The target is translation initiation factor SUI1 from Nitratifractor.

Target sequence: MFEIGAKIDAGWSSDNKQKKKSKSSEDALPPEKHTLKIRLEKRRGKWVTLCSPFRLPREEKSRLLSSLKKELGCGGTFKEETLELQGKRSEELRQALKQRGFSKTN

Starting nanobody, numbered sequentially along its chain: QVQLVESGGGLVQAGGSLRLSCAASGRTYSINAMAWFRQAPGKEREFVAAVTSLGNTNYADSVKGRFTISRDNAKNTVFLQMNSLKPEDTAVYYCAAELFRLLSSAESDYAYWGQGTQVTVSS

Predicted structure:
Amino acid sequence: MFEIGAKIDAGWSSDNKQKKKSKSSEDALPPEKHTLKIRLEKRRGKWVTLCSPFRLPREEKSRLLSSLKKELGCGGTFKEETLELQGKRSEELRQALKQRGFSKTN
Amino acid sequence: QVQLVESGGGLVQAGGSLRLSCAASGRTYSINAMAWFRQAPGKEREFVAAVTSLGNTNYADSVKGRFTISRDNAKNTVFLQMNSLKPEDTAVYYCAAELFRLLSSAESDYAYWGQGTQVTVSS
Repeated sequence: MFEIGAKIDAGWSSDNKQKKKSKSSEDALPPEKHTLKIRLEKRRGKWVTLCSPFRLPREEKSRLLSSLKKELGCGGTFKEETLELQGKRSEELRQALKQRGFSKTN
Repeated sequence: QVQLVESGGGLVQAGGSLRLSCAASGRTYSINAMAWFRQAPGKEREFVAAVTSLGNTNYADSVKGRFTISRDNAKNTVFLQMNSLKPEDTAVYYCAAELFRLLSSAESDYAYWGQGTQVTVSS
């Protein structure tokens, strides 16, 4: 079993997955410090609700996405710092984000 | 990334009261739901109470009217005030938390768990 932990200076023998995991979380903002913009796009005749920019670690983006998809009953994804949800869901998304501490939205 | 530590368990006589605390540390600012579960010897772990960051609560029927869950968002601490304790309340009480999930009584909805604190109610 490979050691789990800091190995920034380790050789490149087998386990370089460490480099990207630890530092991005410290660039994150608390939910209430986010200023989010929600907008709609029509793509190939279908509506998509977009929200950005999120400043969260990848793990927290994944948990947020899973929670929102379950609550709103829709598909969606995160692309970098942008949340994308199927459908016209601006007000639903705004309220769901507010309940999760994201109080500053357009 | 989130650690939970329970305290306040102990031995108490039937009819008595006890207050449990659970402090969260680490990346706590995204925690939305916090809950208490309990497990008596030889039984499945069961839901006791949950609270969201906005103060919405839910209780198991067996504790309604006797237990009160509350929360201090500034300290990321959840409390369980247990009144009118019965021997049937004897269990290990576990604190649980999840980041962005709303109120839930299902233990599979909570990703983070404490080690538990023993509550023993003697007759």

All structures and binding effects described here are computed predictions, and none has been measured.

Problem: With the starting nanobody as the template, what does the mutation Phe100Leu in CDR3 do?

Solution: Predicted affinity decreases. Binder Phe100 nestles among target Leu56, Glu60, Arg63, Leu64, Arg100 and Phe102, while its backbone hydrogen-bonds to target Ser67 and Arg100. The mutant cannot be placed reliably on the target, so leucine's contacts are unknown. In this sequence context, the smaller side chain may anchor the loop less well. The template changes only when a mutant outranks it, so it stays.

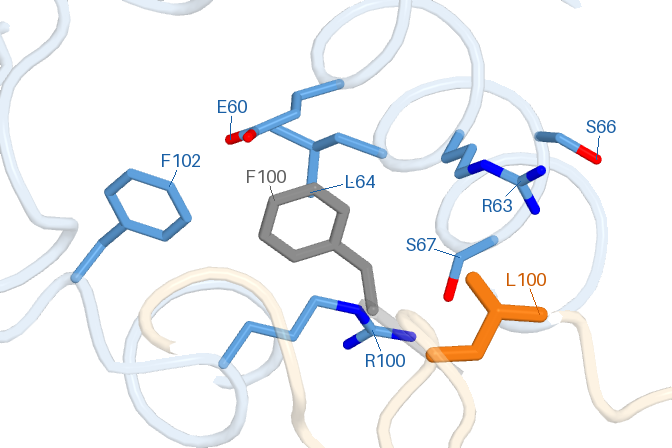
Phe100Leu laid onto the template's pose near target Leu64 and Phe102, with the old side chain gray, the new one orange and target residues blue. These views use one predicted model apiece and draw its polar contacts as dashes; some don't hold up in repeat predictions, and the text doesn't count them.

Problem: How does Ser30Asp in CDR1 fare?

Solution: The mutant ranks worse. Binder Ser30 hydrogen-bonds to target Glu60, whereas the aspartate version has no dependable binding arrangement. Replacing a hydroxyl donor with a carboxylate probably sets two negative charges against each other.

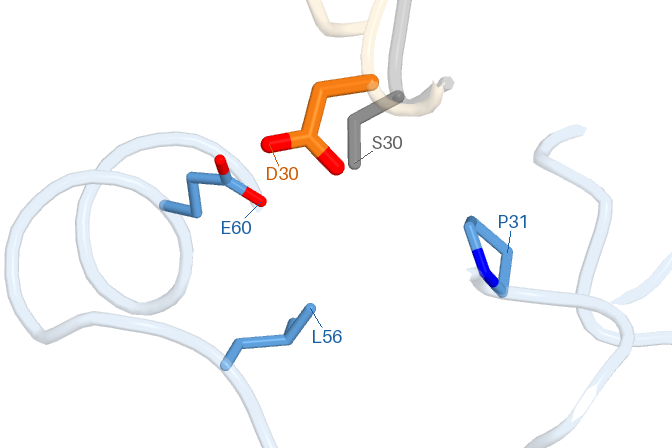
Ser30Asp laid onto the template's pose, with target Pro31, Leu56 and Glu60.

Problem: What follows from Ala111Asn in CDR3?

Solution: Predicted affinity is essentially unchanged. Binder Ala111 only grazes target Arg63, while asparagine lies against it and forms a hydrogen bond. The new bond may merely repay the cost of taking polar groups out of water. Alanine stays.

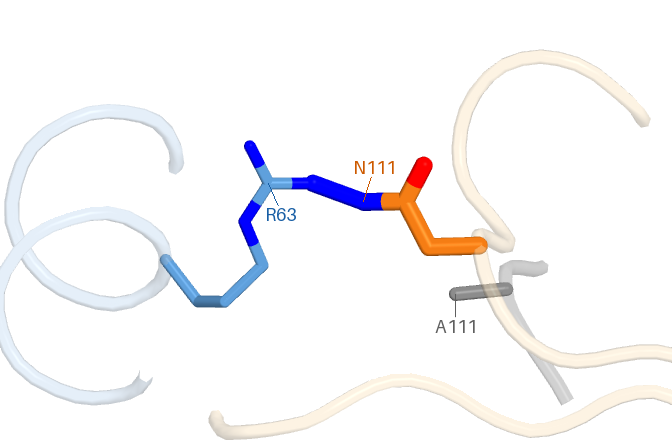
Ala111Asn with target Arg63.

Problem: What is the effect of Ser53Ala in CDR2?

Solution: Predicted affinity increases, and this mutant becomes the template. Neither serine nor alanine keeps a steady contact with the target, although binder Glu98 now rests against target Arg63. Removing the hydroxyl may shift the loops indirectly, but contacts at position 53 do not explain the gain.

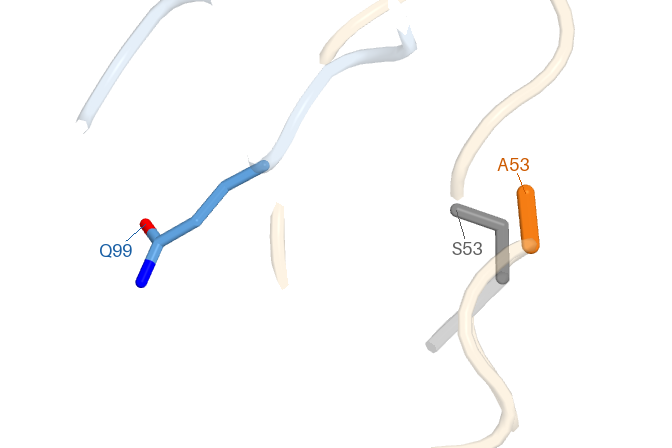
Ser53Ala with target Gln99.

Problem: What happens when Ala33Leu in CDR1 is combined with Phe100Leu and Leu102Asn in CDR3?

Solution: The mutant is expected to be a stronger binder, and all three mutations enter the template. Binder position 33 has no lasting target contact before or after. Leu100 keeps the backbone hydrogen bonds and the packing against target Glu60, Leu64 and Phe102, but gives up packing against Arg63 and Arg100. Binder Asn102 lies against target Gln99, as leucine did.

Elsewhere, binder Asn32 gains a hydrogen bond to the backbone of target Gln99 and leans on target Arg100, and binder Asn56 also bonds to Gln99. Binder Glu98 stops packing against target Arg63, and binder Tyr112 loses a hydrogen bond to target Glu59. No single mutation can take the credit, but Phe100Leu, unfavorable earlier, is accommodated in this company.

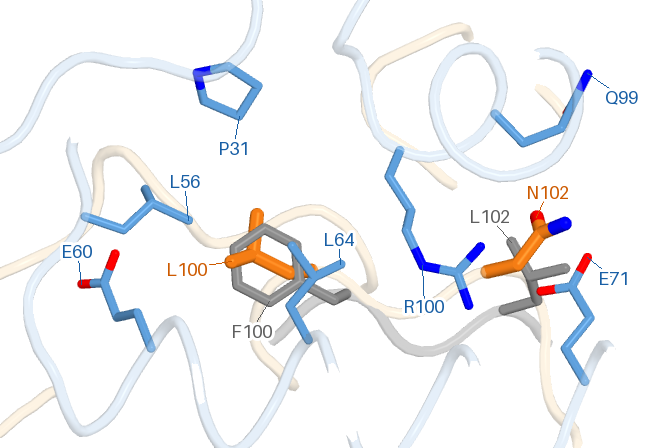
Phe100Leu and Leu102Asn with target Glu60, Leu64, Glu71 and Gln99.

Problem: How does the template respond to Tyr29Ile in CDR1?

Solution: Predicted affinity decreases. Binder Tyr29 covers Ala28, Leu29 and Pro30 in a target loop, and isoleucine makes no persistent contact. The shorter, branched side chain seems unable to reach the surface that the flat ring covers.

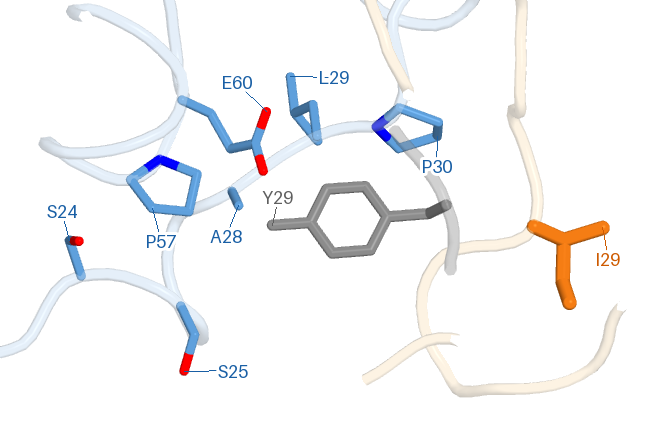
Tyr29Ile with target Ala28, Leu29 and Pro30.

Problem: What does Asn102Leu, which restores the starting residue in CDR3, do?

Solution: This mutant ranks far worse. Binder Asn102 sits against target Gln99, and with leucine the complex becomes uncertain. Leu102 was acceptable alongside Phe100, but both mutants pairing it with Leu100 lack a reliable pose. This suggests that the two binder positions are coupled, with Leu100 favoring a polar residue at 102.

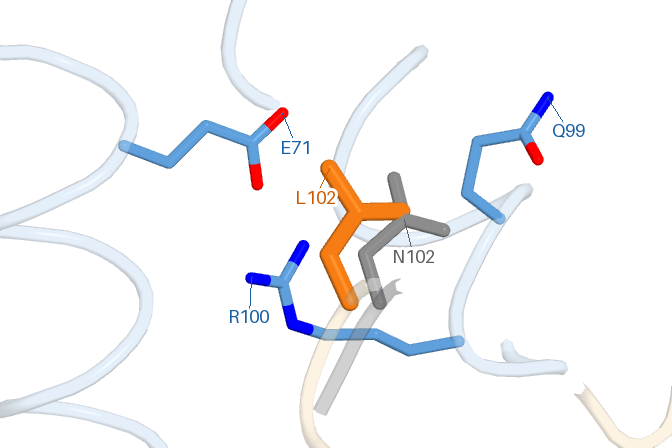
Asn102Leu with target Glu71, Gln99 and Arg100.

Problem: What does Ser30Asp do in CDR1 of the present template?

Solution: Predicted affinity decreases sharply. Binder Ser30 still hydrogen-bonds to target Glu60 in the template, and aspartate again leaves the nanobody without a convincing placement. The same direction in two backgrounds supports the idea of repulsion from Glu60.

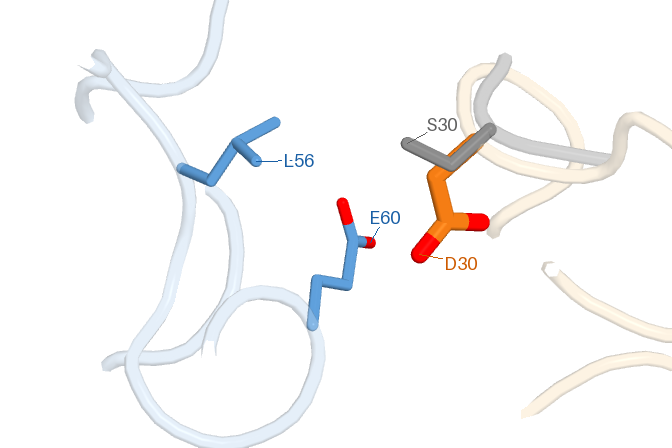
Ser30Asp superimposed on the template's pose, with target Leu56 and Glu60.

Problem: How does Leu54Asn in CDR2 fare together with Asp109Leu and Tyr112Pro in CDR3?

Solution: A much weaker binder is expected. In the template, Leu54 rests on target Gln99, Asp109 forms a salt bridge with target Lys70, and Tyr112 brushes target Arg63. The mutant has no trustworthy pose. Leucine cannot keep the salt bridge, and proline may distort the base of CDR3, but the effects of the three mutations cannot be separated.

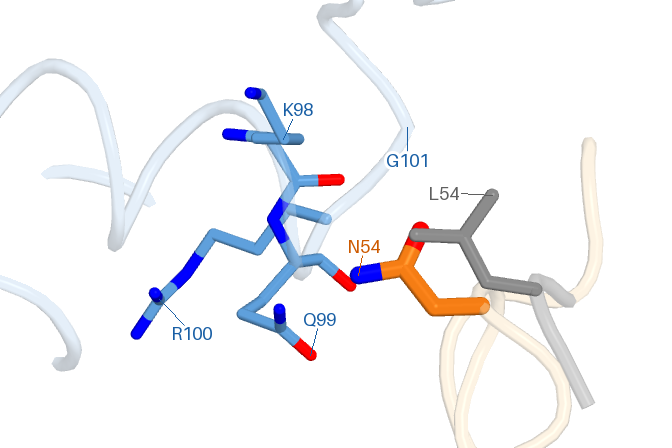
Leu54Asn laid onto the template's pose, with target Lys98, Gln99, Arg100 and Gly101.

Problem: What comes of Asn32Asp in CDR1?

Solution: The mutant ranks far worse. Binder Asn32 hydrogen-bonds to the backbone of target Gln99 and lies against target Arg100, while the mutant's contacts cannot be assigned with confidence. Aspartate has nearly the same shape but lacks the amide NH2, so it probably presents a negative charge to a backbone carbonyl that needs a donor.

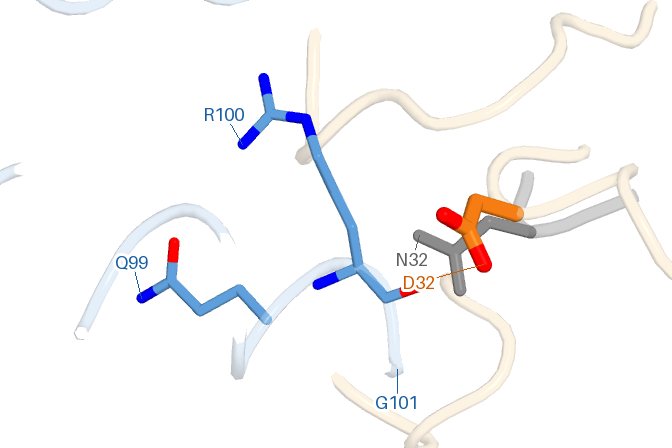
Asn32Asp with target Gln99, Arg100 and Gly101.

Problem: Where does Leu99Phe in CDR3 rank?

Solution: It ranks worse than the template. Binder Leu99 fits against Glu60 and Arg63 on a target helix, and phenylalanine retains only the Glu60 contact. The rigid ring may suit this surface less well despite its greater size.

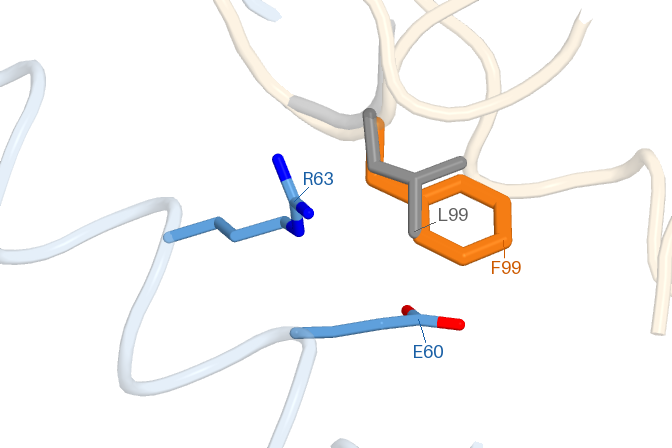
Leu99Phe with target Glu60 and Arg63.

Problem: What is the result of Glu98Ala in CDR3?

Solution: There is a large decrease in predicted affinity. Binder Glu98 forms a salt bridge with target Arg63, and the alanine mutant settles into no clear binding mode. A methyl group has neither the charge nor the reach of glutamate, which suggests that this pairing helps position CDR3.

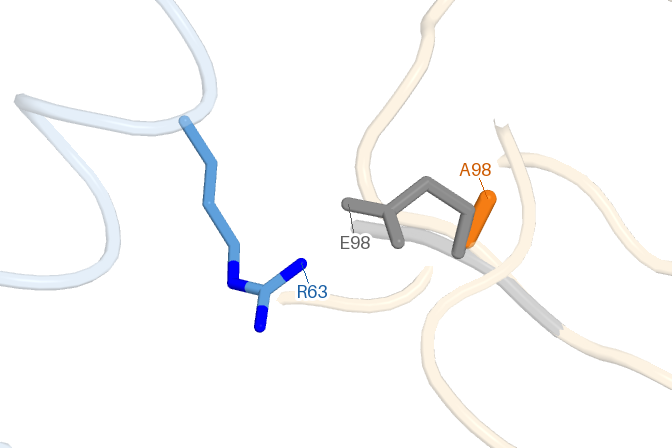
Glu98Ala laid onto the template's pose, with target Arg63.

Problem: How does Arg27Leu in CDR1 compare with the template?

Solution: It is expected to be a far weaker binder. Binder Arg27 only skims target Ser25, and leucine has no steady partner. Elsewhere, the hydrogen bonds from binder Ser30 to target Glu60 and from the binder's Leu100 backbone to target Ser67 disappear, and binder Glu98 comes close to the similarly charged Glu60. Arg27 formed a salt bridge with Glu60 in the starting design, so its charge may matter more than its light contact here implies.

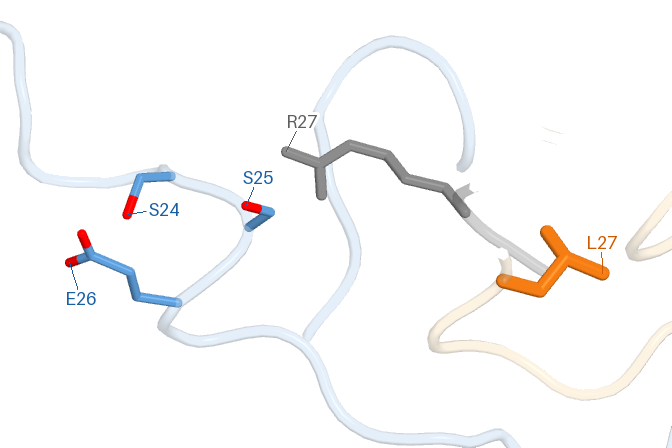
Arg27Leu with target Ser24, Ser25 and Glu26.

Problem: What does Tyr29His do in CDR1?

Solution: The mutant ranks about level with the template, which keeps tyrosine. Binder Tyr29 spans target Ala28, Leu29 and Pro30, while histidine holds only Pro30. Considered beside the isoleucine mutant, this suggests that an aromatic ring against the proline supplies most of what the position contributes.

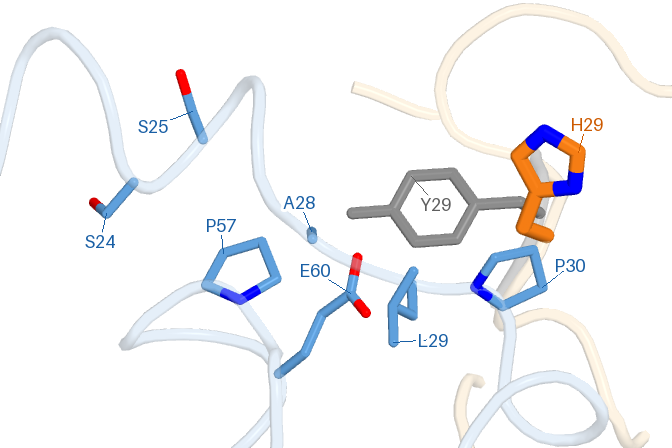
Tyr29His with target Ala28, Leu29 and Pro30.

Problem: What is the effect of Arg101Gly in CDR3?

Solution: Predicted affinity increases greatly, making this the new template. Binder Arg101 presses against target Ser67 but puts a positive charge near target Lys70. Glycine only brushes target Ser67 and Arg100. Binder Asn102 gains a hydrogen bond to target Glu71, and binder Ala111 settles against target Arg63. Relief of charge repulsion, perhaps helped by a more flexible backbone, appears to outweigh the lost hydrogen bonds from binder Ser30 to target Glu60 and from the binder's Leu100 backbone to target Ser67.

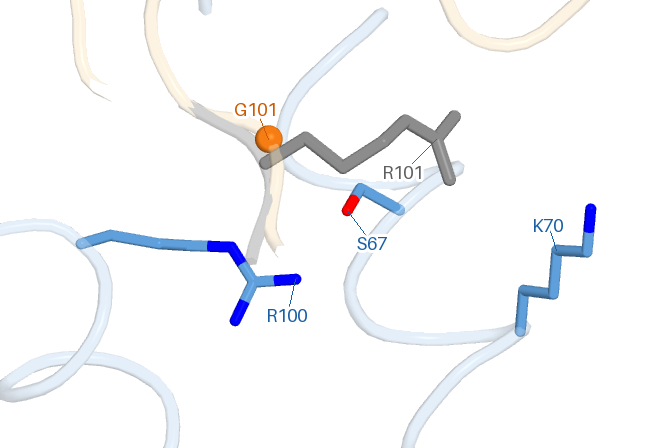
Arg101Gly with target Ser67, Lys70 and Arg100.

Problem: What happens with Leu54Ser in CDR2 plus Leu99Val and Ala111Pro in CDR3?

Solution: The combination ranks worse. Binder Ser54 loses leucine's contact with target Gln99, and Val99 scarcely reaches target Glu60, against which Leu99 packed. Binder Pro111 meets target Arg63 as alanine did. Reduced packing is a plausible cause, though proline's backbone constraint could also contribute, and no mutation is isolated here.

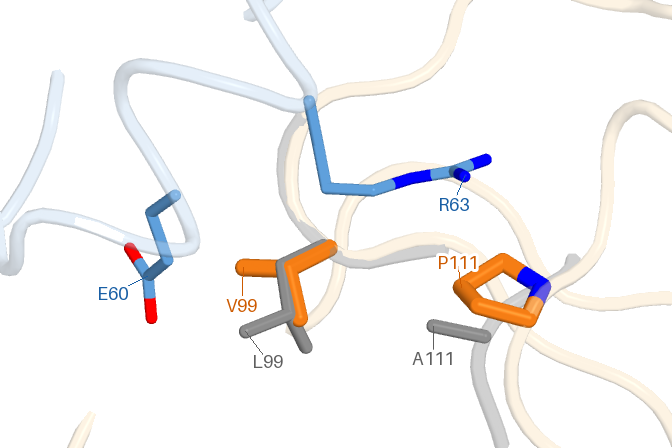
Ala111Pro and Leu99Val with target Glu60 and Arg63.

Problem: How does Tyr110Leu in CDR3 fare?

Solution: Predicted affinity decreases steeply. Binder Tyr110 makes only glancing contact with target Arg63, yet the leucine mutant cannot be positioned with confidence. Direct contacts do not explain so large a loss. The ring may instead support the shape of CDR3.

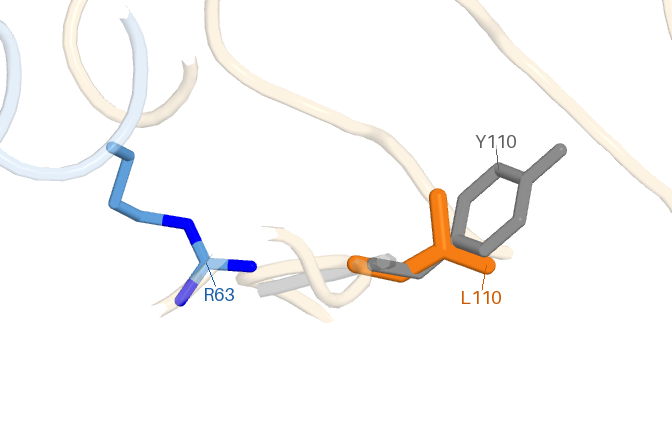
Tyr110Leu superimposed on the template's pose, with target Arg63.

Problem: What follows from Asn32Met in CDR1 with Leu99Ser and Gly101Arg in CDR3?

Solution: This mutant ranks far worse. Binder Met32 still lies against target Arg100 but loses the hydrogen bond to the Gln99 backbone. Binder Ser99 hardly meets target Glu60, and Arg101 returns a positive charge to the vicinity of target Lys70. The contacts of binder Asn102 with target Glu71 and binder Ala111 with target Arg63 also vanish. New contacts from binder Arg27, Ser30 and Leu100 to target Ser25, Glu60 and Pro31, respectively, apparently do not compensate. Any of the three mutations could contribute.

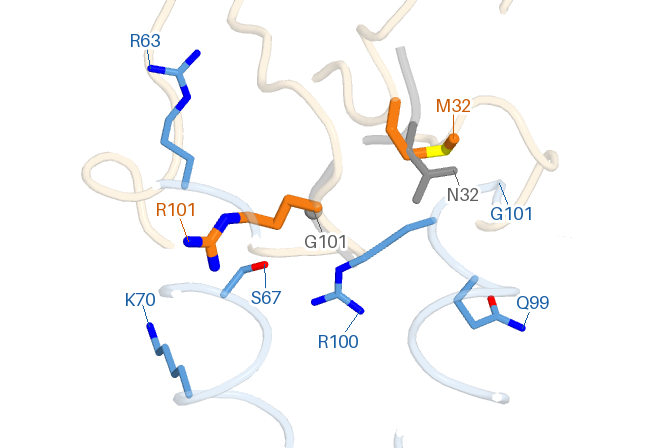
Asn32Met and Gly101Arg with target Ser67, Lys70, Gln99 and Arg100.

Problem: What does Leu54Gly do in CDR2?

Solution: Predicted affinity stays about the same, and the template keeps leucine. Binder Leu54 rests on target Gln99, whereas glycine makes no stable contact. That packing therefore seems dispensable, hinting that the two earlier combinations involving position 54 suffered mainly from their CDR3 mutations.

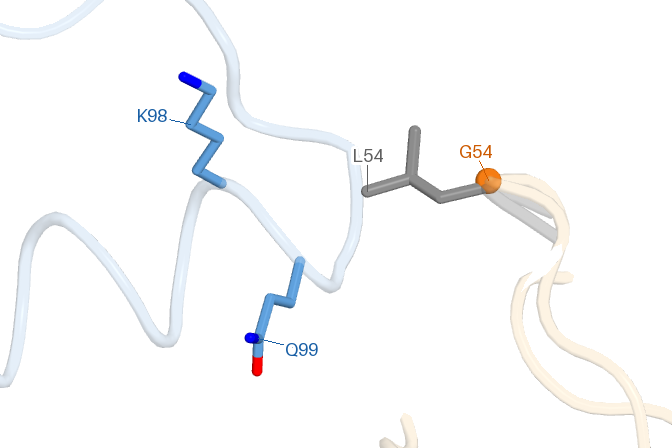
Leu54Gly with target Lys98 and Gln99.

The best design overall carries Ala33Leu, Ser53Ala, Phe100Leu, Arg101Gly and Leu102Asn. It ranks far better than the starting nanobody, and its interface is predicted with confidence.

Final sequence: QVQLVESGGGLVQAGGSLRLSCAASGRTYSINLMAWFRQAPGKEREFVAAVTALGNTNYADSVKGRFTISRDNAKNTVFLQMNSLKPEDTAVYYCAAELLGNLSSAESDYAYWGQGTQVTVSS

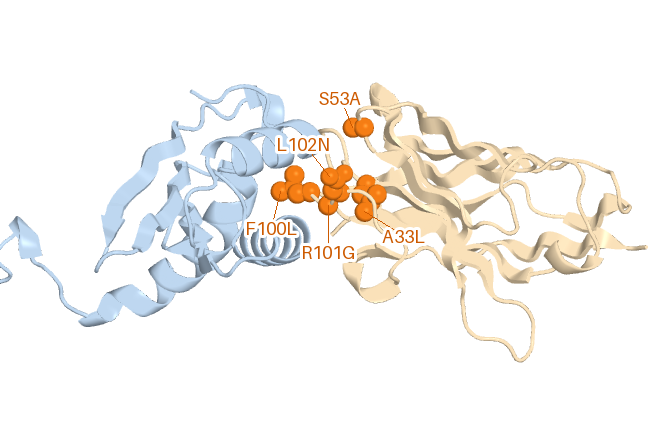
The whole final complex, with the target pale blue, the binder pale orange and side chains that differ from the start as orange spheres.

The predictions favor a hydrophobic CDR3 anchor surrounded by complementary charges. Binder Leu100 sits against target Leu56, Leu64 and Phe102, with its backbone bonded to target Arg100, and binder Leu99 lies against target Glu60. Acidic residues at binder positions 98 and 109 pair with target Arg63 and Lys70, while binder Arg27 pairs with Glu60. Glycine is strongly preferred to arginine at binder position 101, and alongside Leu100 the favored residue at 102 is asparagine, which bonds to target Glu71.

Around this center, the models favor an aromatic ring at binder position 29 for target Pro30, an amide at 32 for the backbone of target Gln99, and tyrosine at 110, possibly for loop support. Binder Asn56 also bonds to Gln99, while binder positions 54 and 111 tolerate some variation. The predictions argue against acidic residues at binder positions 30 and 32, positive charge beside target Lys70, removing the charges of binder Arg27 or Glu98, phenylalanine at binder position 99, and leucine at both 100 and 102.